A binder for this site on holo-[acyl-carrier-protein] synthase, from an unclassified member of the Acidobacteriota, had to cover a chemically mixed surface. Aromatic and aliphatic side chains, mostly on helices, lay among arginines, a glutamate and a polar loop, so that burying the nonpolar groups also meant approaching charged ones.

The target sequence was: MIPGVDIVSVMRIEKALSRFGEQFVSRILTPEEQSLYRNRKDSIQFLAGRFAAKEAIYKAAGIPNLTWQRVNVLPEGGKPVVRIDGHLRQNIQISISHEKEYAIALAICTISEKPEPDKSRREIL

The starting design, an 88-residue minibinder, was: HSEAFERLLEEVKEFIRKPPKDPIDRLILLLEIALPLKRIFASISKDVEEALRELFSVPPDDTKAFDAALRKFAKKLKEFIEEERKSQ

Modelled complex:
Amino acid sequence: MIPGVDIVSVMRIEKALSRFGEQFVSRILTPEEQSLYRNRKDSIQFLAGRFAAKEAIYKAAGIPNLTWQRVNVLPEGGKPVVRIDGHLRQNIQISISHEKEYAIALAICTISEKPEPDKSRREIL
Amino acid sequence: HSEAFERLLEEVKEFIRKPPKDPIDRLILLLEIALPLKRIFASISKDVEEALRELFSVPPDDTKAFDAALRKFAKKLKEFIEEERKSQ
Repeated sequence: MIPGVDIVSVMRIEKALSRFGEQFVSRILTPEEQSLYRNRKDSIQFLAGRFAAKEAIYKAAGIPNLTWQRVNVLPEGGKPVVRIDGHLRQNIQISISHEKEYAIALAICTISEKPEPDKSRREIL
Repeated sequence: HSEAFERLLEEVKEFIRKPPKDPIDRLILLLEIALPLKRIFASISKDVEEALRELFSVPPDDTKAFDAALRKFAKKLKEFIEEERKSQ
């Protein structure tokens, strides 16, 4: 189990959004996430939460070259679900919380160990 | 125009000397570089364009790769500015 945590200032996000508009948003959010962002009353906190979540995932997963656009965090059944490069990552669980000044996210990356009947199972990693 | 490129080079040198501390500041830096160049993009060399593209492709938390790409961009931008001065 590998944890990652990140905290981000909502004000820093707000200032960057004020300066750069959609170019700032489109660097952080995938197109699917942008659809959710535009429909929200609390859009700045949503953006800050997704930024914190993607940073927490990066720290927990240890995946090289993990850019923000490779990570998708969308709600399914009221819970955030992580996809990387279009693939569901059930071994990555996240929790996102925000308030007026800050957004925080925790990511837990679990390593699933299975019995090894032969060596070919290791190559699937 | 050429003064804008020289001003940008000085900003990039300052970023190298005093690097951004986290991924959001790196994104802000990239956008600060990209906006001036977007309006004069047709004026830059292919070498500068390629270095810029490489810089934008660096993962946000890869500090070492970001620093290397930023230094390469500064070098190519400096070379471009020097070539422009010779042709004027």

All structures, and the effect of every replacement, were inferred by computation rather than measured. Each mutant was made from the best design so far, called the reference, and compared with it. At the outset, the binder's second helix lay along the target's nonpolar patch, while the loop after its third helix approached the target's Glu55, Tyr58 and Trp68.

When the binder's Leu31 was changed to Gly, binding was predicted to weaken. The leucine, in the second helix, had rested against the target's Phe20 and Phe24, and the mutant could not be placed reliably on the target. Glycine offers nothing to cover aromatic rings and favors helices poorly, and either shortcoming could have mattered.

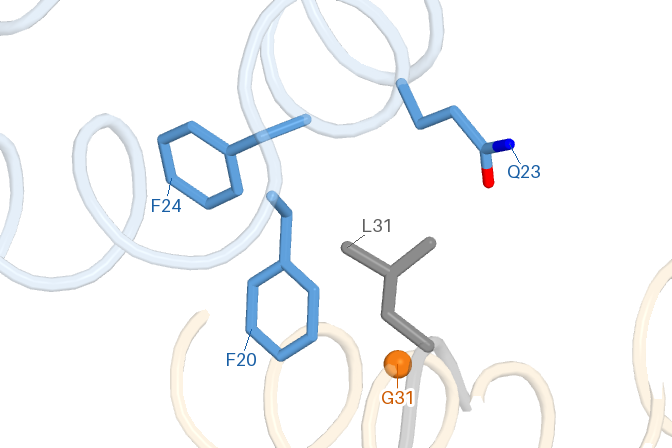
Leu31 to Gly, overlaid on the earlier design's pose near target Phe20, Gln23 and Phe24, with the old side chain gray, the new one orange and target residues blue. Each close-up shows one of several predicted models, with close polar atoms joined by dashes; the text follows the consensus of the predictions, so the two can differ.

A mutant combining Lys38 to Glu with Pro59 to Asp performed worse than the reference in the prediction. Lys38, in the second helix, had only grazed the target's Gln23, while Pro59, in the loop, had leaned on the target's Asn65. Both replacements made the binder more negative, but with no dependable pose their effects could not be separated.

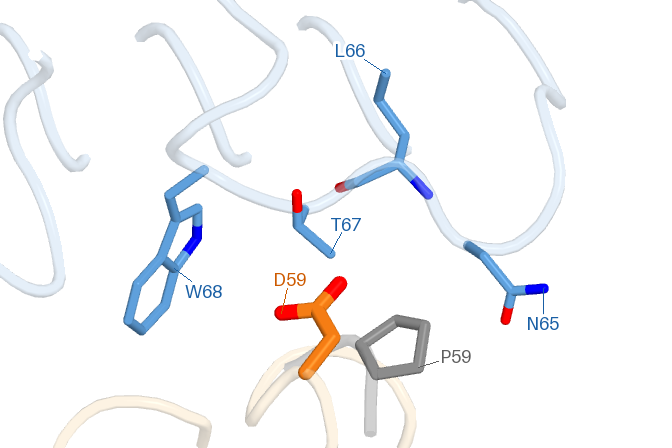
Pro59 to Asp, with target Asn65, Leu66, Thr67 and Trp68.

Given Asp25 to Trp and Leu30 to Asp, both in the second helix, the binder was expected to fall short of the reference. Asp25 had formed a salt bridge with the target's Arg12, which tryptophan cannot do, and Leu30 had lain at the fringe of the target's Arg27. An aspartate there might have paired with that arginine, but no convincing complex emerged.

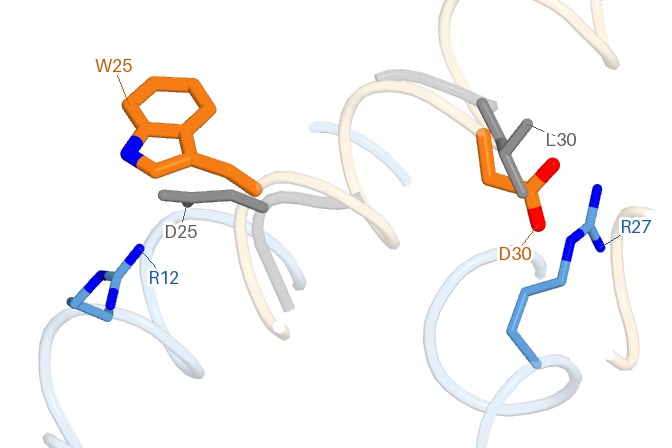
Asp25 to Trp and Leu30 to Asp, with target Arg12 and Arg27.

Leu27 to Tyr was made together with Asp62 to Glu, and the predicted outcome was a decline. Leu27 had nestled among the target's Phe24, Arg27, Ile28 and Trp68, whereas Asp62, in the loop, had merely brushed the target's Tyr58 and Asn65. The mutant's position was uncertain. Crowding by the larger, hydroxyl-bearing ring was a plausible cause, though the tyrosine was not tested alone.

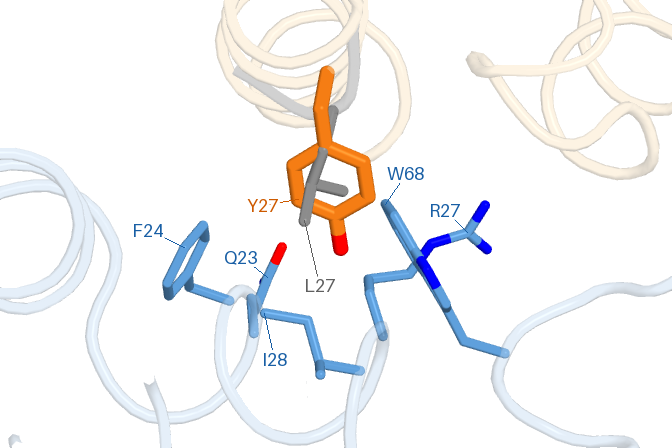
Leu27 to Tyr, overlaid on the earlier design's pose, with target Phe24, Arg27, Ile28 and Trp68.

With Pro23 to Ile and Leu35 to Asn, the modelled interface was likely poorer than that of the reference. Pro23, at the start of the second helix, had touched the target's Glu55 and Trp68, and Leu35, farther along, had met the target's Phe20. No trustworthy pose remained. Losing a rigid helix start or putting a polar amide beside an aromatic ring could each have been responsible.

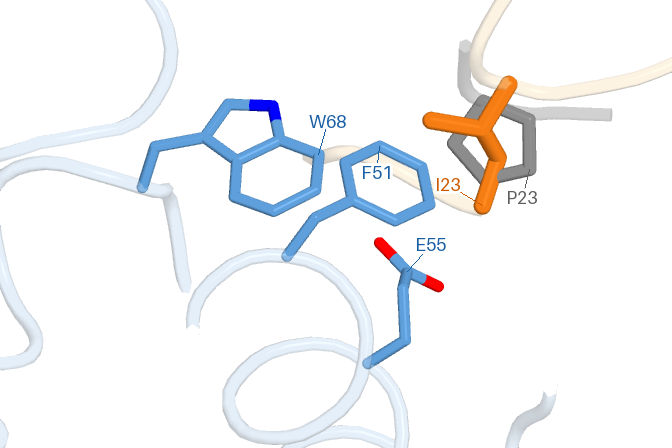
Pro23 to Ile, with target Phe51, Glu55 and Trp68.

After Asp61 to Ser, in the binder's loop, the predicted affinity was higher. The aspartate had held its negative charge close to the target's Glu55. Serine donated a hydrogen bond to that glutamate and kept the contact with the target's Tyr58, so a repulsion had apparently become an attraction. Nearby, the binder's Pro23 reached the target's Phe51 and its Asp62 hydrogen-bonded to Tyr58, while its Leu27 lost touch with the target's Trp68. This mutant became the reference.

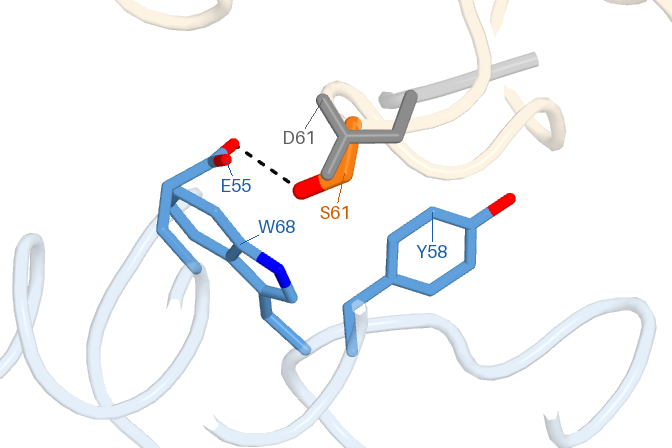
Asp61 to Ser, with target Glu55, Tyr58 and Trp68.

When Ile24 to Leu and Pro60 to Leu were introduced, binding was predicted to improve. In the reference, Ile24 of the second helix had touched the target's Arg12, Ile13 and Phe51; leucine, branching farther from the backbone, also reached the target's Phe24. In the loop, Leu60 lay against the target's Trp68, as the proline had, and the hydrogen bond from the binder's Asp62 to the target's Tyr58 disappeared. A closer nonpolar fit may have explained the gain, but neither leucine could be credited alone. Both were carried forward.

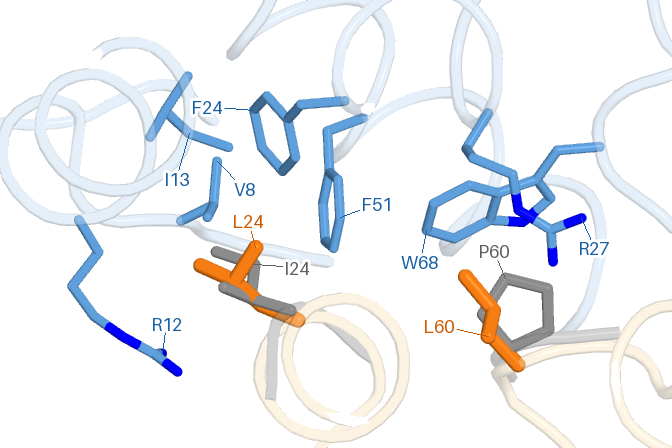
Ile24 to Leu and Pro60 to Leu, with target Arg12, Ile13, Phe24, Phe51 and Trp68.

The Ile28 to Val form was computed to perform about as well as the reference. Isoleucine had spanned the target's Ala16 and Phe20 from the second helix, and the shorter valine retained only Phe20. The Ala16 contact thus seemed to contribute little. The reference kept its isoleucine.

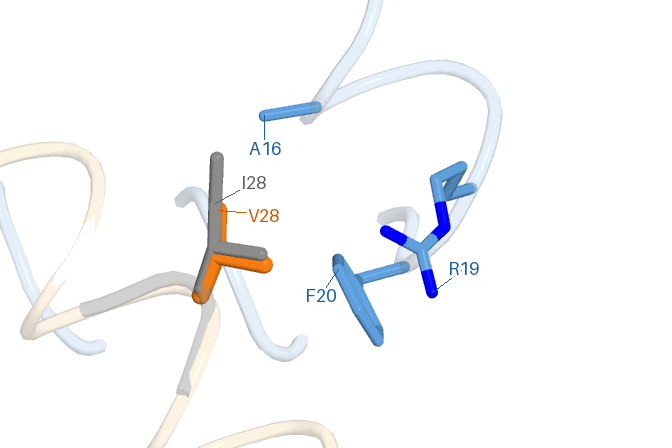
Ile28 to Val, with target Ala16, Arg19 and Phe20.

Given Leu30 to Gly, the mutant was expected to bind less well than the reference. The leucine's glancing contact with the target's Arg27 vanished, although the binder's Phe56 now pressed against that arginine. So small a lost contact hardly explained the result; leucine may also have steadied the second helix or the binder's own packing.

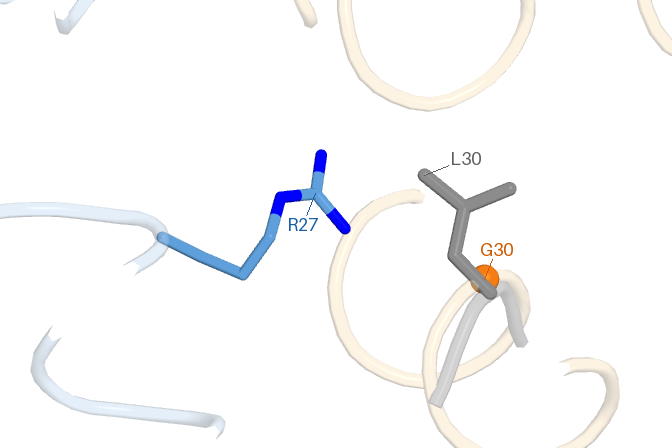
Leu30 to Gly, with target Arg27.

Leu31 to Gly was tried again on the current reference, and the predicted result was a decline. Here the leucine had covered the target's Phe20, Gln23 and Phe24, while glycine scarcely reached Phe20. This time the loss of packing was visible, supporting the inference that these rings needed a substantial nonpolar partner.

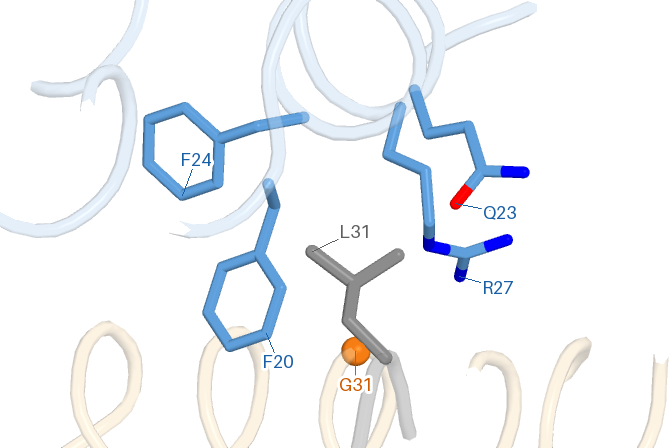
Leu31 to Gly, with target Phe20, Gln23, Phe24 and Arg27.

For Leu27 to Ala with Pro59 to Glu, the computed interface was far poorer than that of the reference. Leu27 had filled the space between the target's Phe24, Arg27 and Ile28, and Pro59 had come to lie along the target's Asn65, Leu66 and Thr67. With both parts of the binding face altered, the prediction no longer settled on a credible arrangement.

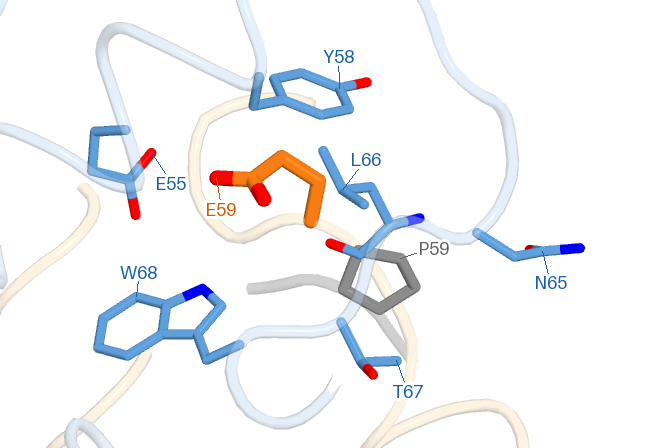
Pro59 to Glu, with target Glu55, Tyr58, Asn65, Leu66, Thr67 and Trp68.

After Leu27 to Ala alone, the predicted affinity was lower. The methyl group just skimmed the target's Arg27 and fell short of its Phe24 and Ile28. Alanine suits helices well, so missing nonpolar bulk was the likelier cause. The decline was smaller than in the preceding mutant, which suggested that Glu59 had added a penalty there.

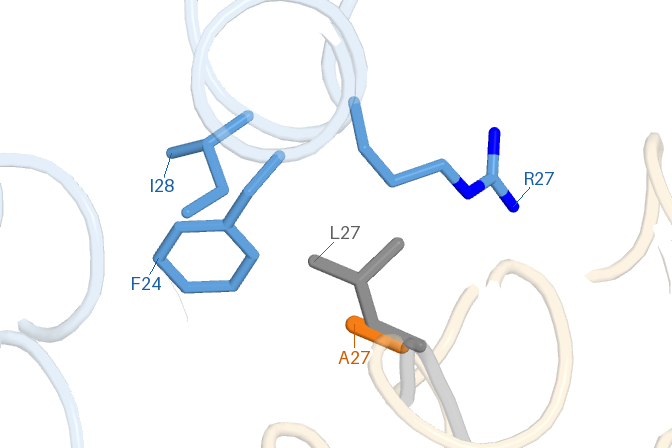
Leu27 to Ala, with target Phe24, Arg27 and Ile28.

When Leu30 to Gly was paired with Leu35 to Tyr, binding was predicted to weaken. The leucines had made only marginal contact with the target's Arg27 and Phe20, respectively, and neither new residue engaged the target consistently. Elsewhere, the binder's Leu27, Phe56 and Leu60 picked up the target's Trp68, Arg27 and Lys54, in that order, while its Pro59 left the target's Leu66. Since Gly30 had been unfavorable alone, the tyrosine could not be blamed, but it offered no rescue.

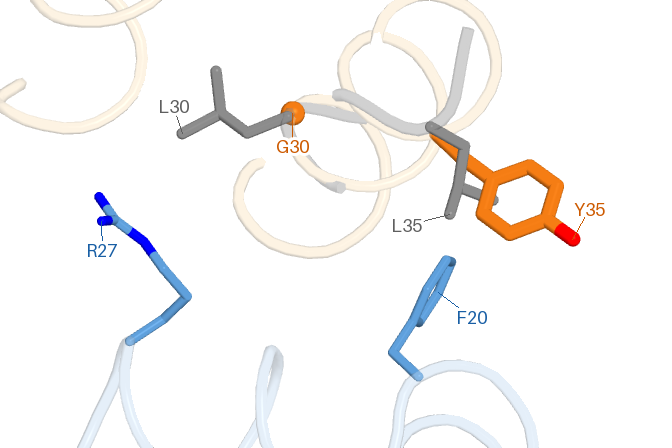
Leu35 to Tyr and Leu30 to Gly, with target Phe20 and Arg27.

The form bearing Ile28 to Thr and Ala34 to Gly was modelled as roughly equal to the reference and was not adopted. Like valine, threonine kept the target's Phe20 and gave up its Ala16, so this position appeared to accept a smaller branched residue even with a hydroxyl. Position 34 had no lasting target contact before or after, and its tolerance showed that glycine was not costly everywhere in the second helix.

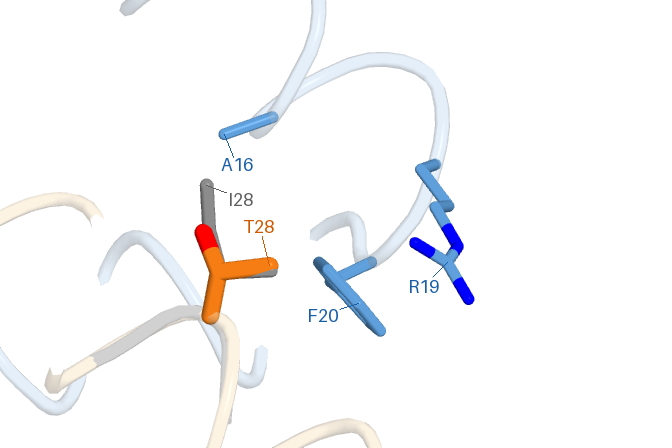
Ile28 to Thr, with target Ala16, Arg19 and Phe20.

Given Leu27 to Ala and Glu32 to Gln, the binder was expected to fall far short of the reference. Ala27 made no stable contact with the target. Glu32, in the second helix, had lain against the target's Arg19 and Phe20 and formed a salt bridge with the arginine; the neutral glutamine retained only Phe20. The loss exceeded that from Ala27 alone, suggesting that the ion pair mattered, at least once the nonpolar packing had been weakened.

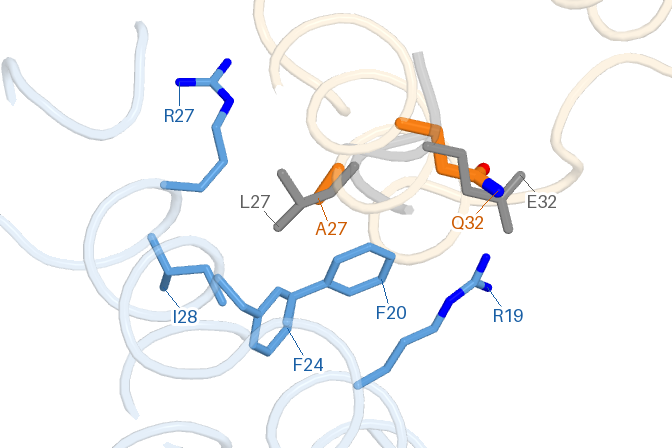
Leu27 to Ala and Glu32 to Gln, with target Arg19, Phe20, Phe24, Arg27 and Ile28.

Thr63 to Ala and Arg71 to Lys were made in the binder's fourth helix, and the predicted outcome was an improvement. Neither position was in steady contact with the target before or after, so the contacts did not explain it. An indirect effect on the helix or the preceding loop was conceivable. Both replacements entered the reference.

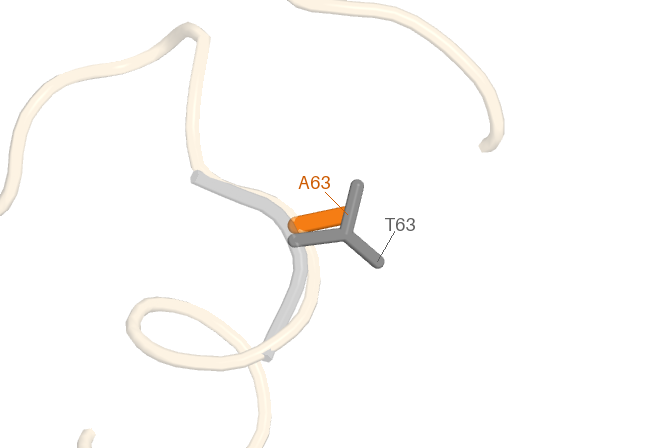
Thr63 to Ala, with no target residue close enough to be drawn.

With Glu32 to Gln and Pro59 to Glu, the modelled interface was far worse than that of the reference. Gln32 still touched the target's Arg19 and Phe20 but lacked the salt bridge. Glu59 left the target's Asn65, Leu66 and Thr67 for its Tyr58, bringing a negative charge near the target's Glu55, and the binder's Pro23 lost the target's Phe51. The mutant had apparently both surrendered an ion pair and recreated the kind of repulsion that Ser61 had relieved, though the share of each was unknown.

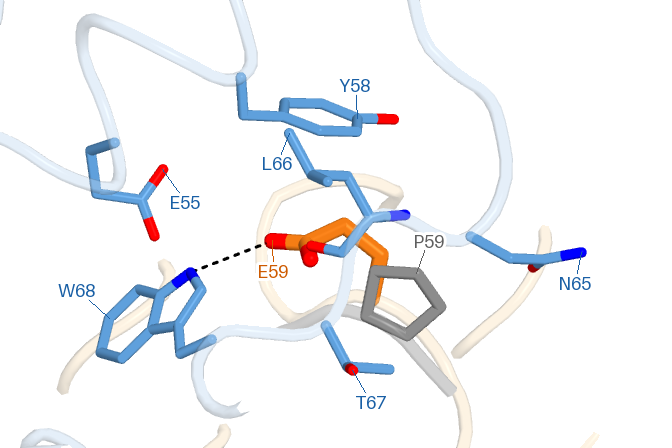
Pro59 to Glu, with target Glu55, Tyr58, Asn65, Leu66, Thr67 and Trp68.

The best design overall therefore carried Ile24 to Leu, Pro60 to Leu, Asp61 to Ser, Thr63 to Ala and Arg71 to Lys. It was predicted to bind far better than the starting design, with a confidently modelled interface.

Its sequence was: HSEAFERLLEEVKEFIRKPPKDPLDRLILLLEIALPLKRIFASISKDVEEALRELFSVPLSDAKAFDAALKKFAKKLKEFIEEERKSQ

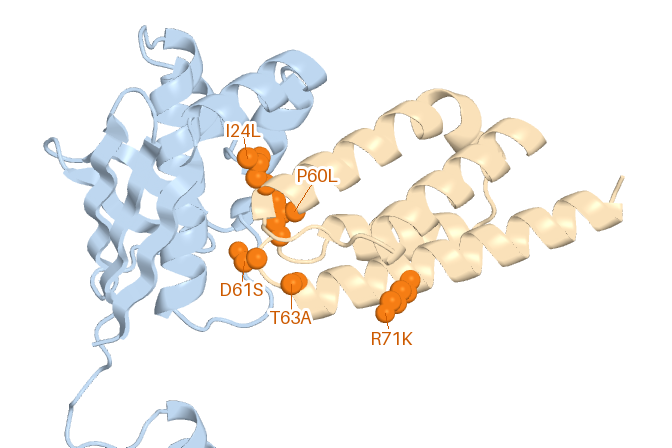
The whole final complex, with the target pale blue, the binder pale orange and the side chains that differ from the start as orange spheres.

The predictions favored a binder whose second helix presented leucines at positions 24, 27 and 31 to the patch formed by the target's Ile13, Phe20, Phe24, Ile28 and Phe51, with Pro23 against the target's Phe51 and Trp68. Binder position 28 tolerated smaller branched residues. Acids flanked this nonpolar strip, the binder's Asp22 and Asp25 pairing with the target's Arg12 and its Glu32 with the target's Arg19, while the backbone of its Phe56 hydrogen-bonded to the target's Arg27. In the binder's loop, the favored arrangement was proline at 59 along the target's Asn65 to Thr67, a nonpolar residue at 60 against the target's Trp68, and a small neutral hydrogen-bond donor at 61. The predictions disfavored trimming the binder's leucines at 27, 30 or 31 and, on the evidence of combined replacements, neutralizing its Glu32. They also disfavored acidic side chains at binder positions 59 and 61, within reach of the target's Glu55.